# Fitting an antibody to a Sphingomonas flavodoxin family protein

The surface this antibody covers is mostly helical, mixing arginines with leucines, a valine, a proline and tyrosines. It belongs to a flavodoxin family protein from an unclassified Sphingomonas.

Target sequence: MAAGDERTRRITLISGSARTDGHTGALVAYLSGKLGARAQHVDLSTLTVAPFDYARHDDRDDFRSVVTMMLESQDIVFATPVYWYAMSAPLKAFFDRLTDLLLDPVDRTSGRALAGRSVWLLATGADRSMPPGFEVPFKRTARYFRMVWRQSFYVEWINGAPLPPAGRAEMDKLANLIIAQ

Starting antibody Fv: VH: DVQLQESGPSLVKPSQTLSLTCSVTGDEVELGHWSWIRKFPGNRLEYMGYVILEGITGYNPSLKSRISITRDTSKNQYYLDLNSVTTEDTATYYCANDPFDYWGQGTLVTVSA VL: DIVLTQSPATLSVTPGNSVSLSCRASQSIDKYLHWYQQKSHESPRLLIKYASELHSGIPSRFRGRGRGTRFRLSINSVETEDFGMYFCQQTRTNNLTFGGGTKLEIK

All structures and effects on binding here are computed rather than measured. Antibody residues carry H: or L: for the heavy or light chain, and target residues have no prefix. Numbering is sequential along each chain.

## 1. H:D27S

Problem: What happens when serine replaces this CDR-H1 aspartate?

Solution: Predicted affinity decreases sharply. H:D27 forms a salt bridge with R146, in a target loop, and the candidate has no reliable bound structure. A neutral hydroxyl is probably a poor substitute for that charge pair. The starting design remains the current lead.

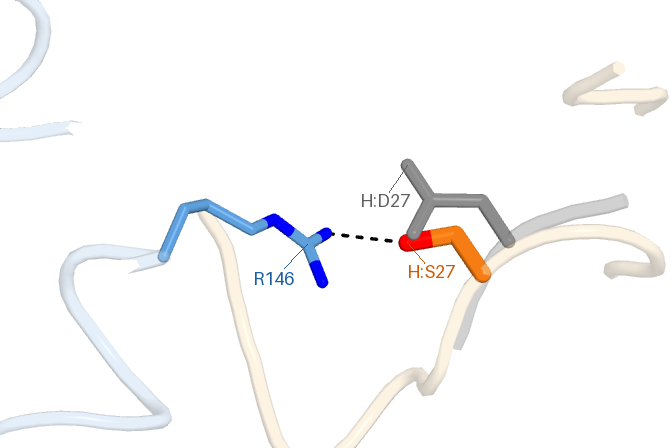
H:D27S beside R146, with the old side chain gray, the new one orange and the target blue. Here and below, any dashes link polar atoms that lie close in one sampled model; some don't hold up in repeat predictions, and the text doesn't count them.

## 2. L:R92F

Problem: How does phenylalanine fare in place of this CDR-L3 arginine?

Solution: The candidate ranks far lower and is dropped. L:R92 rests against V106, while the phenylalanine cannot be placed with confidence. A ring might seem suited to valine, but arginine's flexibility or charge may matter more.

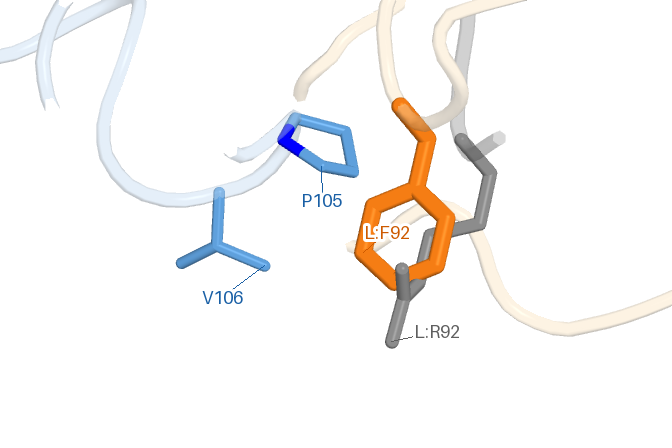
L:R92F with P105 and V106.

## 3. H:H33E

Problem: What does glutamate do in place of this CDR-H1 histidine?

Solution: Predicted affinity decreases greatly, so histidine stays. H:H33 both lies against R108 and hydrogen-bonds to it. The candidate's binding mode is uncertain, but an opposite charge apparently cannot replace the fit of the ring.

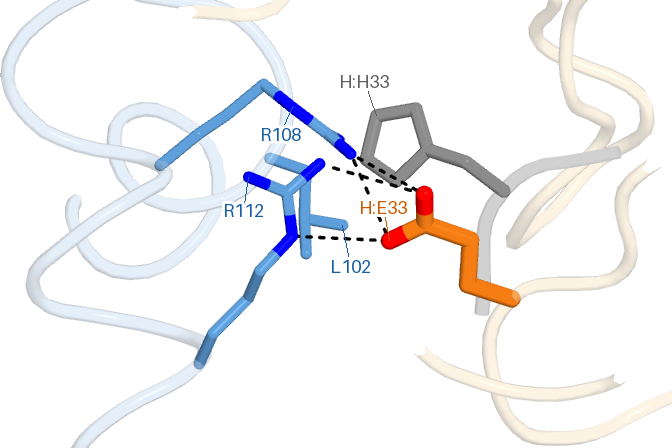
H:H33E with L102, R108 and R112.

## 4. H:G58Y

Problem: What follows when a CDR-H2 glycine becomes tyrosine?

Solution: This candidate ranks higher and becomes the current lead. Neither residue touches the target steadily, so direct contacts do not explain the gain. Elsewhere, backbone hydrogen bonds now link H:G32 with Y144 and H:D98 with R112, and H:D101 takes over the R112 salt bridge from H:D98. L:Y50 loses its bond to R112, and L:N94 leaves P105. The tyrosine may act by shifting how the loops sit.

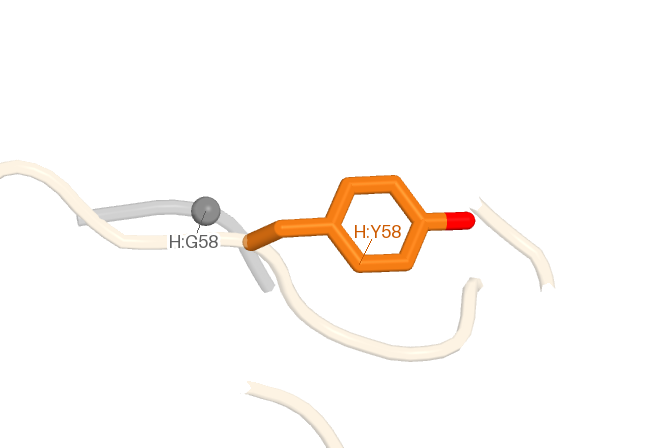
H:G58Y, with no target residue near enough to draw.

## 5. H:E30G, L:R92S and L:N94D

Problem: How does glycine in CDR-H1 combine with serine and aspartate in CDR-L3?

Solution: The combination ranks far lower and is discarded. In the current lead, H:E30 pairs with R140 and R143, L:R92 touches V106, and L:N94 hydrogen-bonds to R108 and the L103 backbone. No dependable complex emerges, and any of the mutations could be responsible.

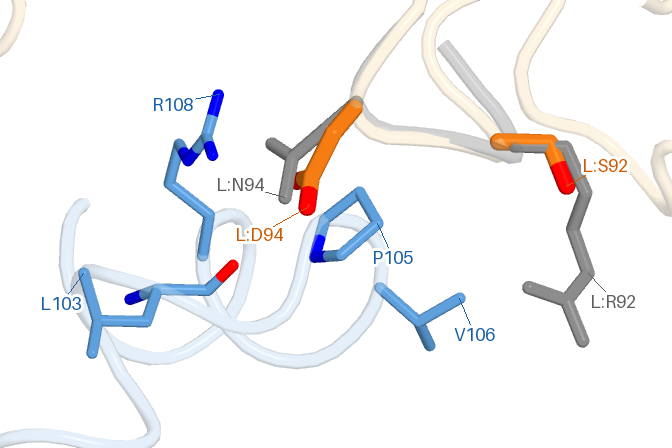
L:N94D and L:R92S overlaid on the earlier pose, with L103, P105, V106 and R108.

## 6. H:I52F and L:L96M

Problem: What comes of phenylalanine in CDR-H2 and methionine in CDR-L3?

Solution: Predicted affinity increases, and both mutations are kept. H:I52 touches only L102 in the current lead, whereas H:F52 covers L103 too, plausibly because a broad ring suits the adjacent leucines. L:M96 grazes R108, where leucine has no steady contact. Meanwhile, the contact changes listed for candidate 4 reverse. Neither mutation can be credited alone.

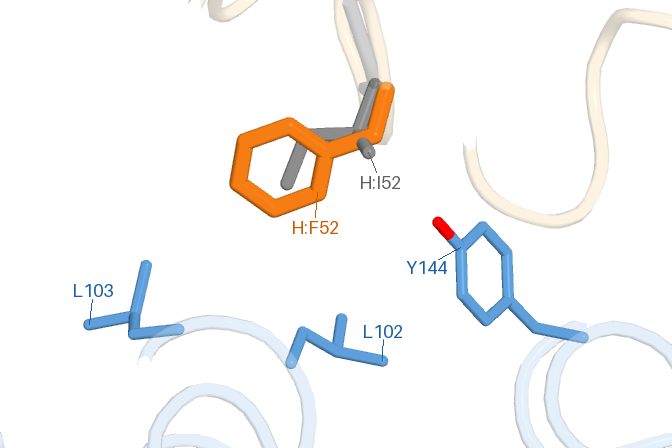
H:I52F with L102, L103 and Y144.

## 7. H:D98E

Problem: What does lengthening this CDR-H3 acid by one carbon do?

Solution: The candidate ranks higher and takes over as the current lead. Glutamate keeps aspartate's salt bridges with R108 and R112, and L:R92 gains one with D104. The extra reach may let the same charges meet with less strain.

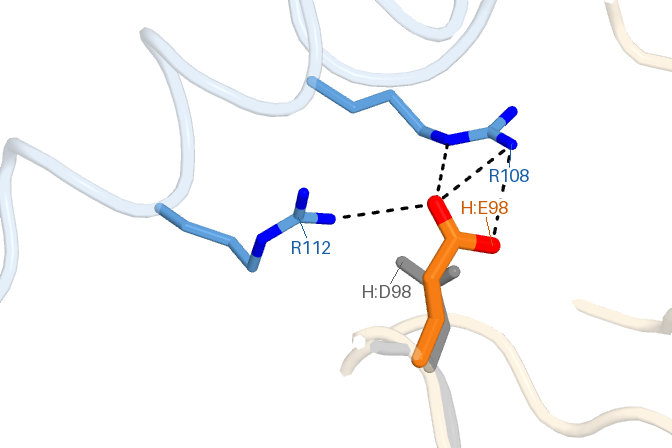
H:D98E with R108 and R112.

## 8. H:G32L

Problem: What follows when a CDR-H1 glycine becomes leucine?

Solution: Predicted affinity decreases steeply, and glycine is retained. H:G32 just brushes Y144, and the leucine version has no trustworthy placement. There may be no room for a side chain, or the loop may need glycine's backbone freedom.

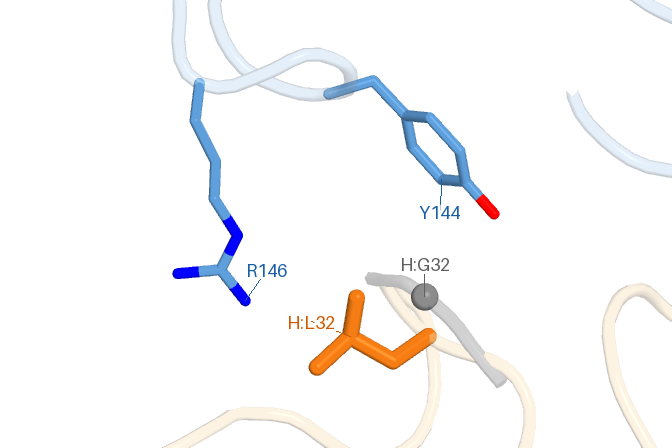
H:G32L with Y144 and R146.

## 9. H:E28G and L:Y32V

Problem: How do smaller residues in CDR-H1 and CDR-L1 fare together?

Solution: The pair ranks far lower, so neither is kept. H:E28 forms a salt bridge with R143, and L:Y32 leans on V106. The new contacts are uncertain. Glycine cannot pair with arginine, a plausible cost, though the two effects are not separated.

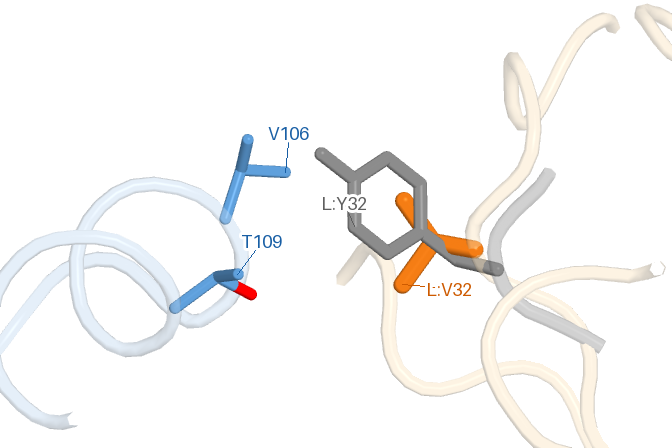
L:Y32V with V106 and T109.

## 10. H:I56Q, L:Y32N and L:T91V

Problem: What do amides in CDR-H2 and CDR-L1 do alongside valine in CDR-L3?

Solution: Predicted affinity increases, and all three enter the current lead. H:Q56 trades isoleucine's packing against Y54 for a hydrogen bond, a natural role for an amide. L:N32 only skims V106, where tyrosine packs, and L:V91 touches P105 as lightly as threonine does. R108 gains a hydrogen bond with H:H33 and packing with H:E98. Credit cannot be divided, but the L:Y32 ring looks dispensable here, which casts suspicion on H:E28G in candidate 9.

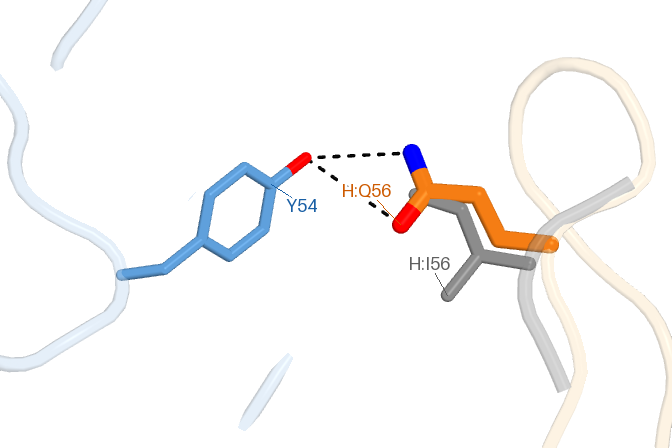
H:I56Q with Y54.

## 11. H:E28Y, H:Y50R and H:F52K

Problem: What happens with tyrosine in CDR-H1 and two basic residues in CDR-H2?

Solution: This candidate ranks far lower and is set aside. In the current lead, H:E28 pairs with R143, H:Y50 packs and hydrogen-bonds with R108, and H:F52 covers L102 and L103. The candidate finds no convincing pose, perhaps because added positive charge suits neither arginines nor leucines.

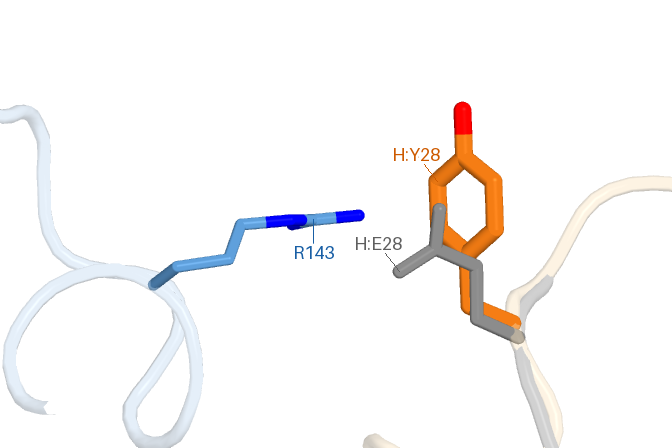
H:E28Y overlaid on the earlier pose, with R143.

## 12. H:D27H, H:Y50S and L:N94H

Problem: How do histidines in CDR-H1 and CDR-L3 combine with serine in CDR-H2?

Solution: There is a large decrease in predicted affinity, and the current lead stands. H:D27 pairs with R146, H:Y50 and L:N94 hydrogen-bond to R108, and L:N94 also rests on P105. The replacements cannot be located reliably. Losing the acid echoes candidate 1, though all three may contribute.

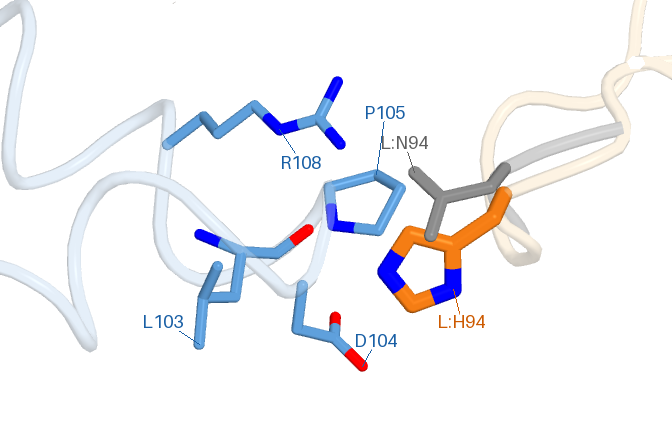
L:N94H overlaid on the earlier pose, with L103, D104, P105 and R108.

## 13. H:L31Q and L:N94L

Problem: What if a CDR-H1 position turns polar and a CDR-L3 position turns nonpolar?

Solution: The result ranks far lower and is not carried forward. H:L31 nestles against Y144 and R146, while L:N94 meets P105 and hydrogen-bonds to R108. The bound arrangement becomes unclear. Glutamine may pack less well, and a leucine side chain cannot hydrogen-bond.

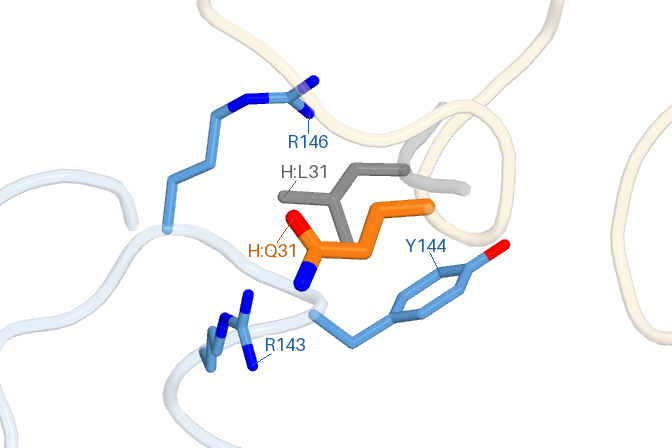
H:L31Q with R143, Y144 and R146.

## 14. H:E30D, H:H33D and H:L53I

Problem: What do two CDR-H1 aspartates and a CDR-H2 isoleucine bring?

Solution: Predicted affinity decreases heavily, leaving the current lead unchanged. H:E30 pairs with R140, H:H33 packs and hydrogen-bonds with L102 and R108, and H:L53 contacts L102 and Y144. No firm pose results. As in candidate 3, an acid displaces the histidine, though shorter reach at H:30 or altered branching at H:53 could also matter.

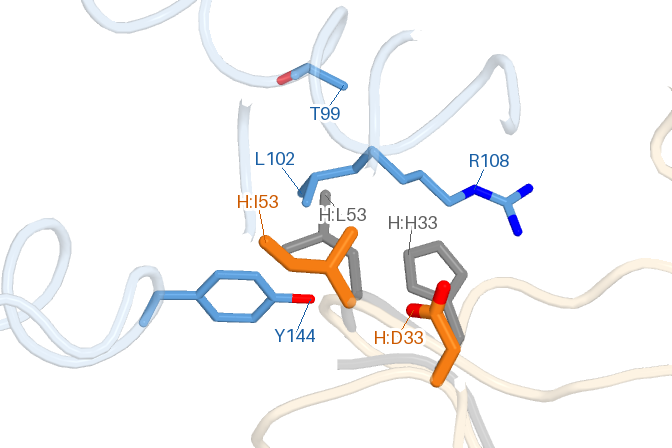
H:H33D and H:L53I overlaid on the earlier pose, with T99, L102, R108 and Y144.

## What this target wants

Candidate 10 is the best design, ranking far higher than the start with a confidently predicted interface. It carries H:I52F, H:I56Q, H:G58Y, H:D98E, L:Y32N, L:T91V and L:L96M.

Final sequence: VH: DVQLQESGPSLVKPSQTLSLTCSVTGDEVELGHWSWIRKFPGNRLEYMGYVFLEGQTYYNPSLKSRISITRDTSKNQYYLDLNSVTTEDTATYYCANEPFDYWGQGTLVTVSA VL: DIVLTQSPATLSVTPGNSVSLSCRASQSIDKNLHWYQQKSHESPRLLIKYASELHSGIPSRFRGRGRGTRFRLSINSVETEDFGMYFCQQVRTNNMTFGGGTKLEIK

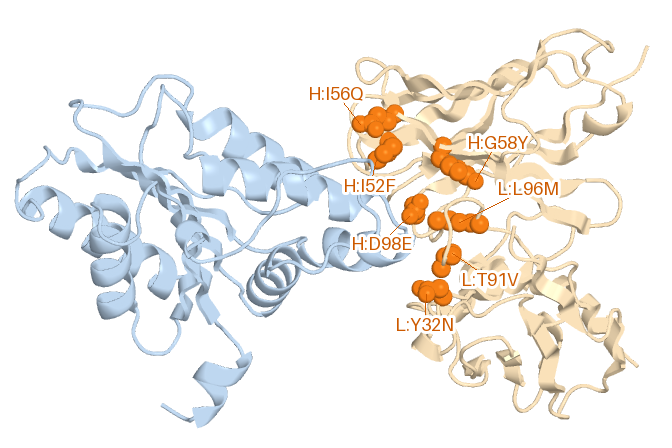
The final complex, with the target pale blue, the antibody pale orange and mutated side chains as orange spheres.

The predictions favor acids facing the target's arginines: H:D27 at R146, H:E28 at R143, H:E30 at R140, and glutamate over aspartate at H:98 for R108 and R112. Around R108, they also favor the hydrogen-bonding rings of H:H33 and H:Y50 and the amide of L:N94.

For the nonpolar surface, the best model uses hydrophobic H:L31, H:F52 and H:L53 across L102, L103 and Y144. It adds an amide at H:56 for Y54, and an arginine at L:92 spanning V106 and D104. Tyrosine at H:58 is favored despite having no steady contact.

The changes predicted to be costly are neutralizing H:D27, enlarging H:G32, and replacing L:R92 with phenylalanine. Combined mutations also caution against removing the other CDR-H1 acids or making CDR-H2 basic. Even on this arginine-rich surface, the predictions disfavor an acid in place of H:H33.